The target is the 5'-nucleotidase SurE from Natronomonas pharaonis: MDVLLTNDDGIDAVGIRALYDALAEVADVTAVAPADDQSAVGRQLSRTVELHDHELGYAVEGTPADCVIAGLGALDLDPDIVVAGCNEGANLGEYVLGRSGTVSAAVEAAFFGVPAIAASVYFPAGDVTIEEFDPDKTDFAEASRAVRYLVDNAIGAGVFDAADYLNVNAPLPPETGHAPMEITEPSHVYEMDGERDGETVRIQDHIWERMAEGTIPDPPGTDRRAVVEGRVSVSPLTAPHPTTGHEGLAGLAEKYQ

The starting binder is a nanobody, numbered sequentially along its chain: EVQLVESGGGLVQPGGSLRLSCAASGRITNIYAKGWYRQAPGKGRELVAGIYSSARYTGYADSVKGRFTISRDNAKNTLYLQMNSLRPEDTAVYYCAFSTLVYLKFSEKAFAYWGQGTLVTVSS

Predicted structure:
Amino acid sequence: MDVLLTNDDGIDAVGIRALYDALAEVADVTAVAPADDQSAVGRQLSRTVELHDHELGYAVEGTPADCVIAGLGALDLDPDIVVAGCNEGANLGEYVLGRSGTVSAAVEAAFFGVPAIAASVYFPAGDVTIEEFDPDKTDFAEASRAVRYLVDNAIGAGVFDAADYLNVNAPLPPETGHAPMEITEPSHVYEMDGERDGETVRIQDHIWERMAEGTIPDPPGTDRRAVVEGRVSVSPLTAPHPTTGHEGLAGLAEKYQ
Amino acid sequence: EVQLVESGGGLVQPGGSLRLSCAASGRITNIYAKGWYRQAPGKGRELVAGIYSSARYTGYADSVKGRFTISRDNAKNTLYLQMNSLRPEDTAVYYCAFSTLVYLKFSEKAFAYWGQGTLVTVSS
């Protein structure tokens, strides 16, 4: 089993190290990942990138998508699967899929025809004074366990006959035992807002406050509900956008001059 | 099916100390957060301290920070609140609560299991 490992937090981030170490137990792992943090760039693409050796593989002066293209298209890596992660921060909900550099790397691999997993950890916030979060490898334990399990088993089970990639979101470790795994769909809940103040607009997502308060409206079977309730969420997804048919649109096309 | 029983309350002089215990029994699975709440006479219930079950993250209300310490003993399924430098305004019924939700903001809605409470009176 050969794994290409990437992320959007950068090759020196703790989350990619945690995944690298866990996946090395079951696979040959090569990291091809950004030299610097590339959060929130989506599927942004560069024309050229610089490549540097790294102890885990290669550091790239570019985006997560650039790393996948370089690894699959130029470095003669022939991985069985691409893993993007582990992201420090959740990637939950349908609307996030196009924004996340972590998810975008998995989508890029899917267009290359390679199975892919995007992996992230939810770091909650409290309503009491909490010491600043300082993540280490142990905070990624549930994600690392789940991704290792999927890398070891999902291809043989035929999962990627239907899904192009998996989006995985994990909680922090429970007090005892392990978080169970749930197969989910991305939530359709959307709470983005904008507030104008003169010539500036503050853009915010109110869903994070709802997660912190335990007041999310997301139904059972969705990714956000699963994670808030202490389960590893696995959403099987396709990279190509589906289309829908409509007689009215077809009629408009016939009349188009 | 999970039962929480607080103990260790009582009467104490200002500046004194008490240690509250919360013993848990029954099937304990997938606990992510534990907390202490208190309710003073005529007041609403307020959060005192919380601990995320991984034990890496704890939090305190500003009114008790530096004086109170939350801790746990997983082997005994027991949550503790060490209360030092007690003040008359700390007088309240103290409740422990456990949550199966991955949530550090300790609203009452987030907690699945509640104890019956133990009275702490701080008076000379």

Every structure and binding outcome described here is a computational prediction rather than a measurement.

## Step 1: Y103V

The binder's Tyr103, in CDR3, packs against the target's helical residues Met211, Ala212 and Glu213. Is predicted binding preserved, improved or reduced following Y103V?

Improved, so this design becomes the incumbent, the best so far. Val103 touches only Ala212, but the binder's Leu104 gains a backbone hydrogen bond to that residue and contact with target Ala125. The smaller side chain may let CDR3 settle closer.

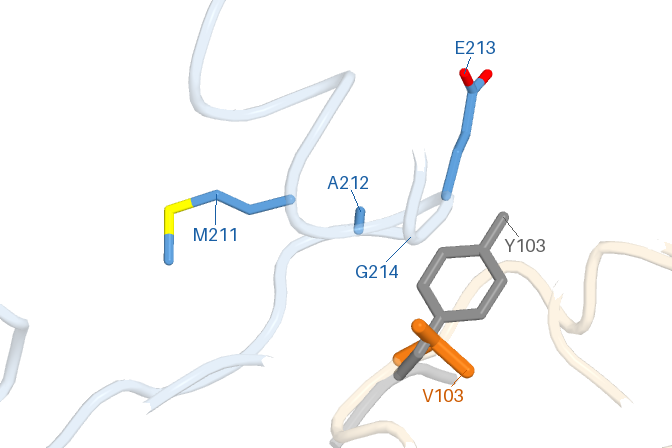
Y103V beside target Met211, Ala212, Glu213 and Gly214, with the old side chain gray, the new one orange and target residues blue. Throughout, dashed lines are the polar contacts of just the one model drawn; a bond that most other predictions lack is treated as absent in the text.

## Step 2: V102I

Next door, Val102 lies against target Tyr122, Pro171 and Val228, and bonds backbone to backbone with Val228. Does V102I improve predicted binding, or is it a liability?

It's a liability, and the incumbent stays. Ile102 keeps the hydrogen bond but trades packing on Val228 for Pro124. The extra carbon may fit poorly in a space that suits valine.

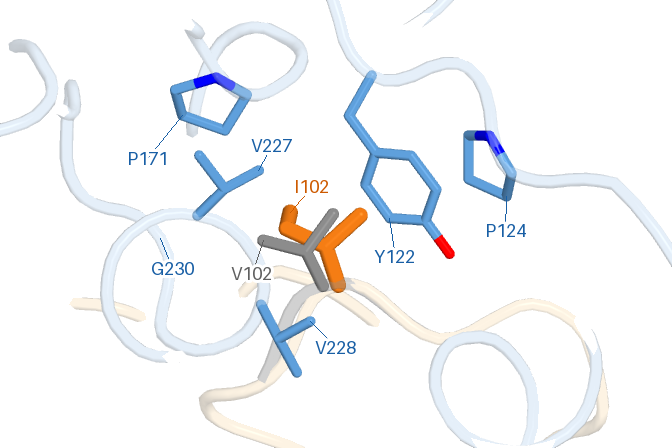
V102I among target Tyr122, Pro124, Pro171 and Val228.

## Step 3: L104W

Leu104 of CDR3 rests on the target loop at Pro124, Ala125 and Gly126, while its backbone bonds to Ala212. Is L104W bad news for predicted binding?

No, it's very good news, and the mutation is carried forward. Trp104 contacts target Tyr122, Pro124, Val128, Ile130, Phe133, Leu172 and Ala212, and adds a backbone hydrogen bond to Thr129. Its broad ring appears to fill a hydrophobic pocket that leucine only bordered.

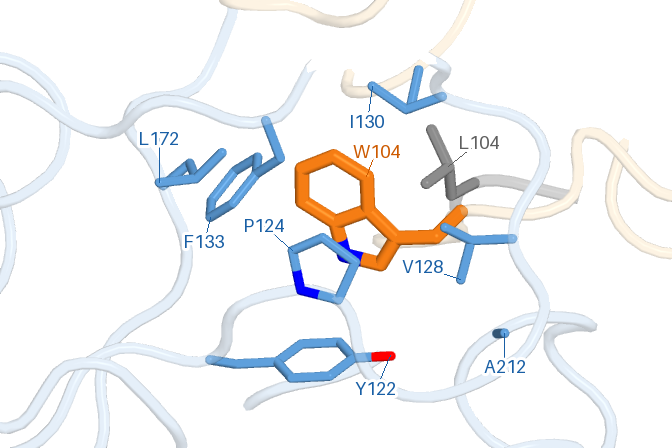
L104W with target Tyr122, Pro124, Val128, Ile130, Phe133, Leu172 and Ala212.

## Step 4: Y52H/S54V

In CDR2, Tyr52 has no consistent target contact, and Ser54 just grazes target Asp139. Does Y52H/S54V make the modelled association less stable?

No, it becomes more stable, giving a new incumbent. His52 brushes target Ile130, and Val54 packs against Leu172. Covering that leucine with a nonpolar side chain plausibly helps, but neither mutation is tested alone.

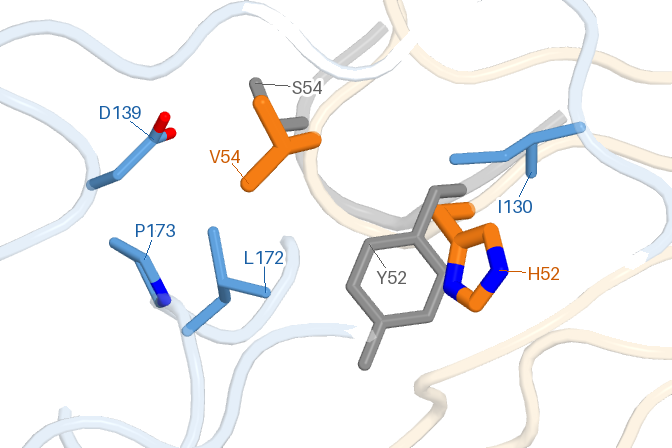
Y52H/S54V near target Ile130, Asp139, Leu172 and Pro173.

## Step 5: Y32F/S53P

Tyr32 of CDR1 packs against target Pro171, Pro174 and Gly230, hydrogen-bonding to the Gly230 backbone. Ser53 of CDR2 bonds to the backbone of target Pro173 and touches Pro174 and Glu175. Is predicted binding preserved, improved or reduced following Y32F/S53P?

Reduced, so the pair is dropped. Both hydrogen bonds vanish, Phe32 leaves Pro171, and Pro53 touches only Glu175. Thinner contact with this proline-rich loop is a likely cause, though either mutation could be responsible.

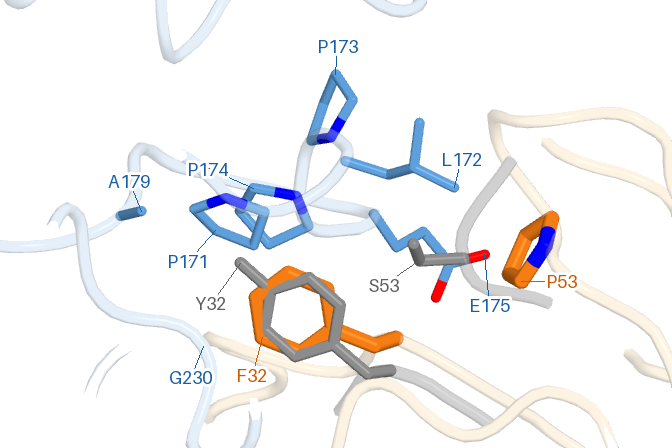
Y32F/S53P beside target Pro171, Pro173, Pro174, Glu175 and Gly230.

## Step 6: Y57R

Tyr57 of CDR2 packs against target Ile130, Phe133, Asp139 and Leu172, with hydrogen bonds to Asp139 and the Asp134 backbone. Does Y57R help computed binding, or is it a liability?

It's a serious liability and is rejected. Arg57 forms a salt bridge with Asp139 and still touches Phe133, but gives up the other contacts. A charge pair apparently cannot replace a ring that covers hydrophobic surface while positioning a hydroxyl.

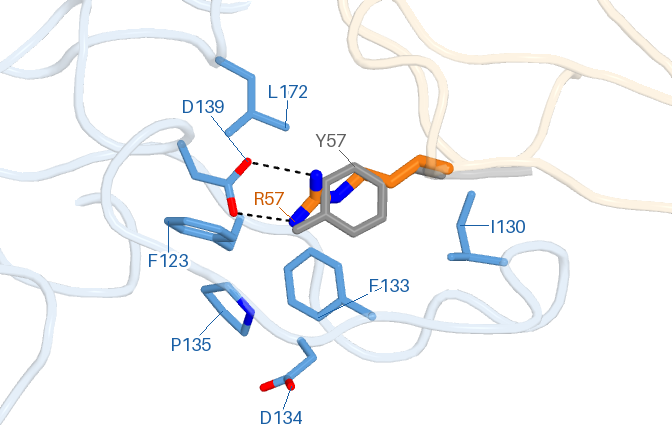
Y57R with target Ile130, Phe133, Asp134, Asp139 and Leu172.

## Step 7: W104I

The binder's Trp104 occupies the pocket lined by target Tyr122, Pro124, Val128, Ile130, Phe133 and Leu172. Does W104I spell bad news for predicted binding?

Yes, very bad news, so tryptophan stays. Ile104 reaches only Pro124, Ile130 and Ala212, and loses the backbone bond to Thr129. Hydrophobicity alone seems insufficient: like leucine, isoleucine is probably too small to fill the pocket.

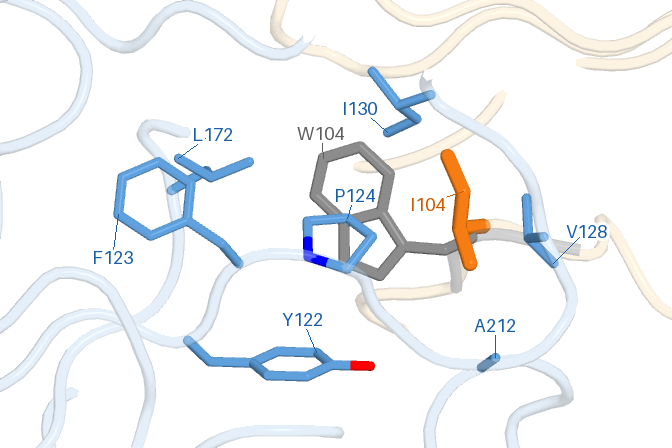
W104I among target Tyr122, Pro124, Val128, Ile130, Leu172 and Ala212.

## Step 8: G59L/W104F

Gly59 of CDR2 skims target Thr129, Ile130 and Glu131, while Trp104 sits in its hydrophobic pocket. Does G59L/W104F make the predicted association less stable?

No, stability is about the same, and the incumbent remains. Leu59 finds no lasting contact. Phe104 retains Tyr122, Pro124, Ile130 and Leu172, including pocket walls that isoleucine misses. This suggests that a smaller aromatic ring can serve, although the paired mutation blurs the comparison.

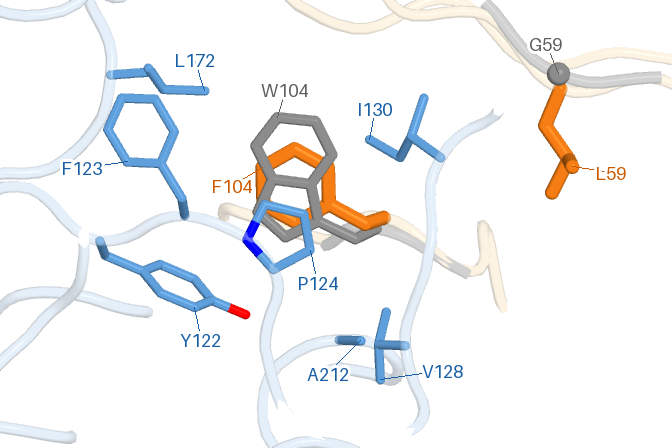
G59L/W104F with target Tyr122, Pro124, Val128, Ile130, Leu172 and Ala212.

## Step 9: I31R/R56A

Ile31 of CDR1 lightly touches target Glu175, and Arg56 of CDR2 forms salt bridges with target Asp136 and Asp139. Is predicted binding preserved, improved or reduced following I31R/R56A?

Greatly reduced, and the pair is discarded. The variant cannot be placed reliably on the target, so its contacts are unknown. Alanine cannot form those salt bridges, which may matter, but Arg31 could also contribute.

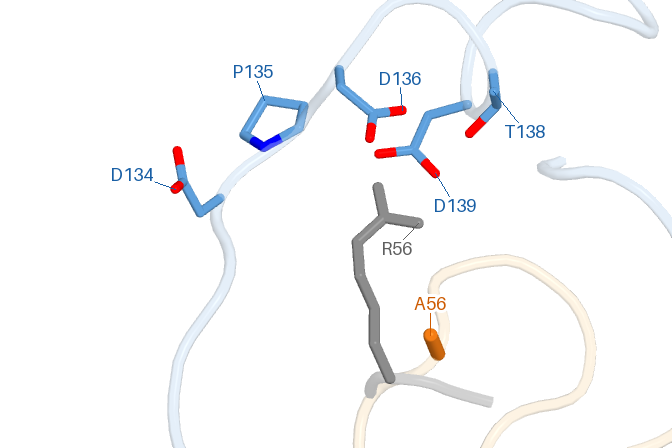
R56A near target Asp136 and Asp139, with the variant laid onto the earlier design's pose.

## Step 10: Y32W/K34R

In CDR1, Tyr32 contacts target Pro171, Pro174 and Gly230, while Lys34 packs against target Glu175 and forms a salt bridge with it. Does Y32W/K34R improve predicted binding, or is it a liability?

It improves binding, and this design becomes the incumbent. Trp32 gives up the hydrogen bond to Gly230 but extends its packing to Pro173 and Ala179, while Arg34 keeps the salt bridge. Aromatic faces pack well on proline rings, so wider coverage may help, though the credit cannot be divided.

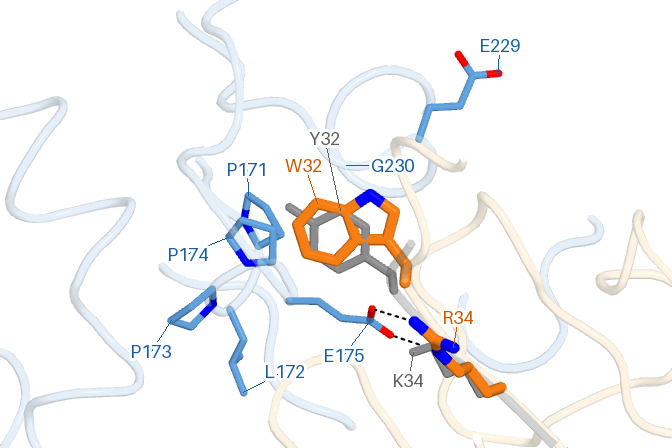
Y32W/K34R beside target Pro171, Pro173, Pro174, Glu175 and Gly230.

## Step 11: S53W/S107H

Ser53 hydrogen-bonds to the backbone of target Pro173 and touches Pro174 and Glu175, while Ser107 of CDR3 rests on target Glu213. Is S53W/S107H bad news for modelled binding?

Yes, it's bad news, and both serines stay. His107 still touches Glu213. Trp53 adds contact with Leu172 but loses the hydrogen bond, as proline did, and the binder's Arg56 loses its salt bridge to Asp136. Position 53 may prefer a small hydrogen-bond donor, although neither replacement is tested alone.

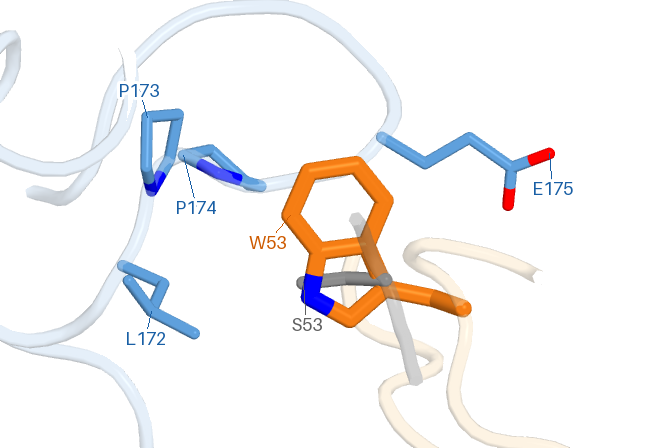
S53W with target Leu172, Pro173, Pro174 and Glu175.

## Step 12: G59Q

The binder's Gly59 makes only glancing contact with target Thr129, Ile130 and Glu131. Does G59Q make the computed association less stable?

No, stability is about the same, so glycine is retained. Gln59 merely brushes Ile130. As with leucine, the added side chain seems to find little to hold.

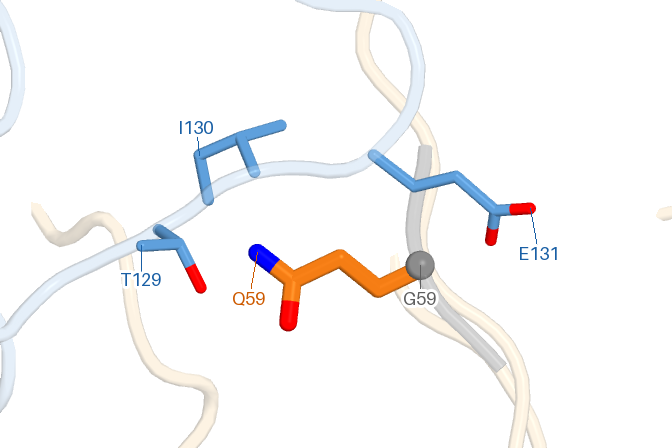
G59Q near target Thr129, Ile130 and Glu131.

## Step 13: G59Y/W104I

Gly59 skirts the target loop around Thr129, and Trp104 both fills the adjoining pocket and bonds to the Thr129 backbone. Is predicted binding preserved, improved or reduced following G59Y/W104I?

Reduced, leaving the incumbent in place. Tyr59 packs against Thr129, but Ile104 again reaches only Pro124, Ile130 and Ala212. Since W104I hurts on its own, the underfilled pocket is the likely cause.

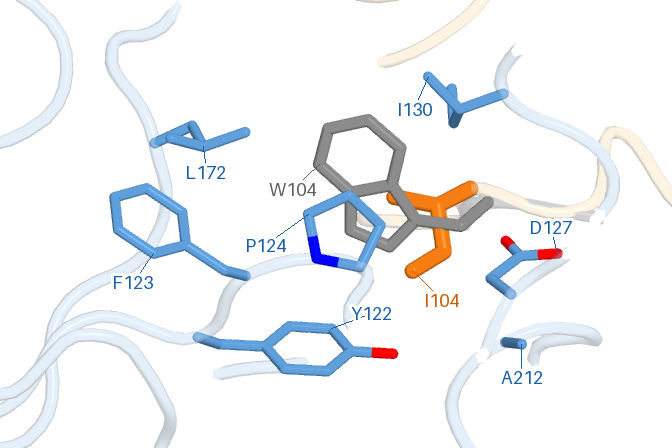
W104I with target Tyr122, Pro124, Ile130, Leu172 and Ala212.

## Step 14: R34L

Arg34 of CDR1 forms a salt bridge with target Glu175. Does R34L improve predicted binding, or is it a liability?

It's a liability and is not kept. Leu34 has no stable contact with the target. Lysine and arginine both reach the glutamate, suggesting that this position needs a long, positively charged side chain.

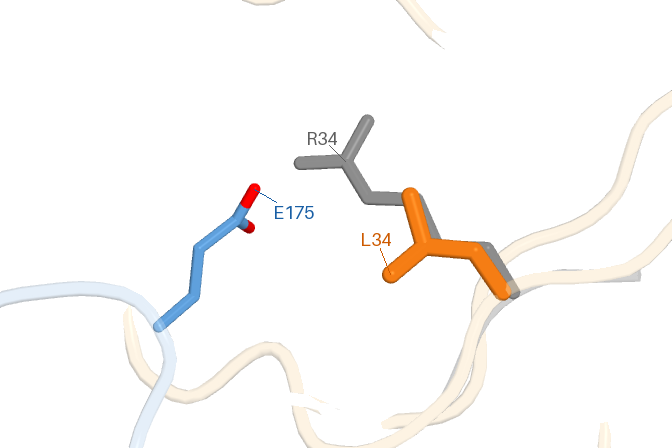
R34L beside target Glu175.

## Step 15: R56S/F106L

Arg56 pairs with target Asp136 and Asp139, while Phe106 of CDR3 lies against target Thr129 and Ile130. Is R56S/F106L bad news for predicted binding?

Yes, it's bad news, and the incumbent stands. Leu106 keeps the packing and adds a backbone hydrogen bond to Thr129, whereas Ser56 loses touch with the target. The missing salt bridges are the likelier cause, consistent with step 9, though Arg56 is never changed alone.

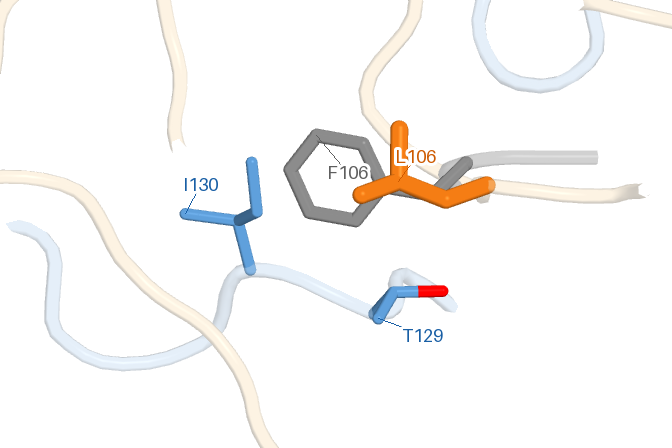
F106L with target Thr129 and Ile130.

## Step 16: Y57N

The binder's Tyr57 packs against target Phe133, Asp139 and Leu172, and hydrogen-bonds to Asp139 and the Asp134 backbone. Does Y57N make the predicted association less stable?

Yes, far less stable, so tyrosine stays. Asn57 only grazes Ile130. It can form hydrogen bonds but is probably too short to reach these partners and, like arginine, has no ring for the hydrophobic patch.

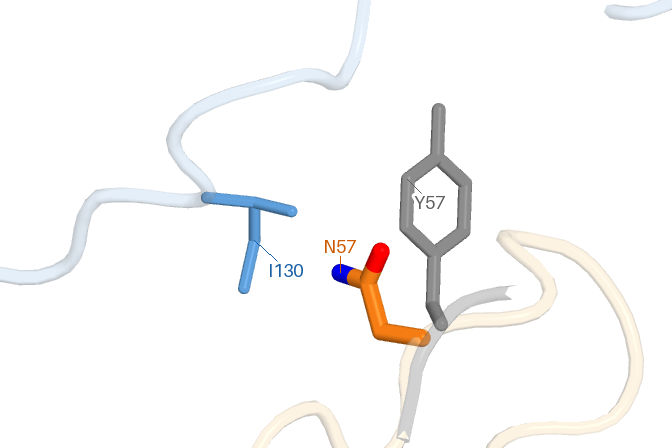
Y57N near target Ile130, with the old binder laid onto the new pose.

## What the predictions favor

The best design overall comes from step 10. It carries Y32W/K34R/Y52H/S54V/Y103V/L104W and is predicted to bind far better than the starting nanobody, with a confidently modelled interface.

Its sequence is: EVQLVESGGGLVQPGGSLRLSCAASGRITNIWARGWYRQAPGKGRELVAGIHSVARYTGYADSVKGRFTISRDNAKNTLYLQMNSLRPEDTAVYYCAFSTLVVWKFSEKAFAYWGQGTLVTVSS

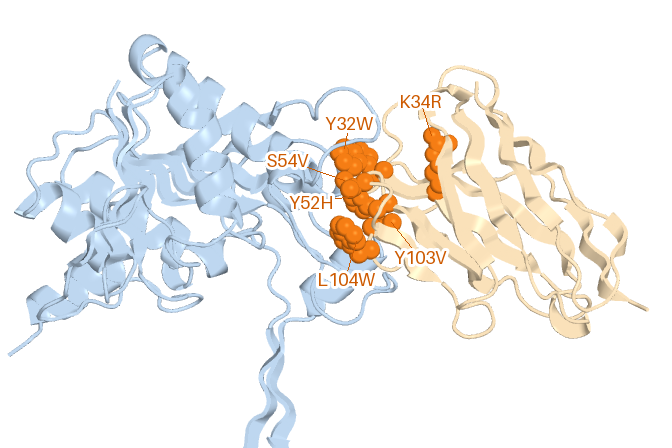
The whole final complex, with the target pale blue, the binder pale orange and side chains that differ from the start as orange spheres.

The predictions most clearly favor aromatic side chains at binder positions 104 and 57. Trp104 fills the pocket around target Tyr122, Ile130, Phe133 and Leu172, where phenylalanine may also serve. Tyr57 combines packing on Phe133 and Leu172 with hydrogen bonds to Asp134 and Asp139.

They also favor positive charge facing the target's acidic residues: at binder position 34 for Glu175 and, less certainly, at 56 for Asp136 and Asp139. Compact valines suit 102 and 103, against target Val228 and Ala212. Paired mutations give weaker support to Trp32 and Ser53 along the target's proline-rich loop, and to His52 and Val54 beside Leu172. Position 59 shows no clear gain from a side chain.

The changes to avoid, by these predictions, are a smaller aliphatic residue at 104, trading the ring at 57 for a charged or short polar group, removing the charge at 34 or probably 56, lengthening Val102, and possibly placing proline or a bulky ring at 53.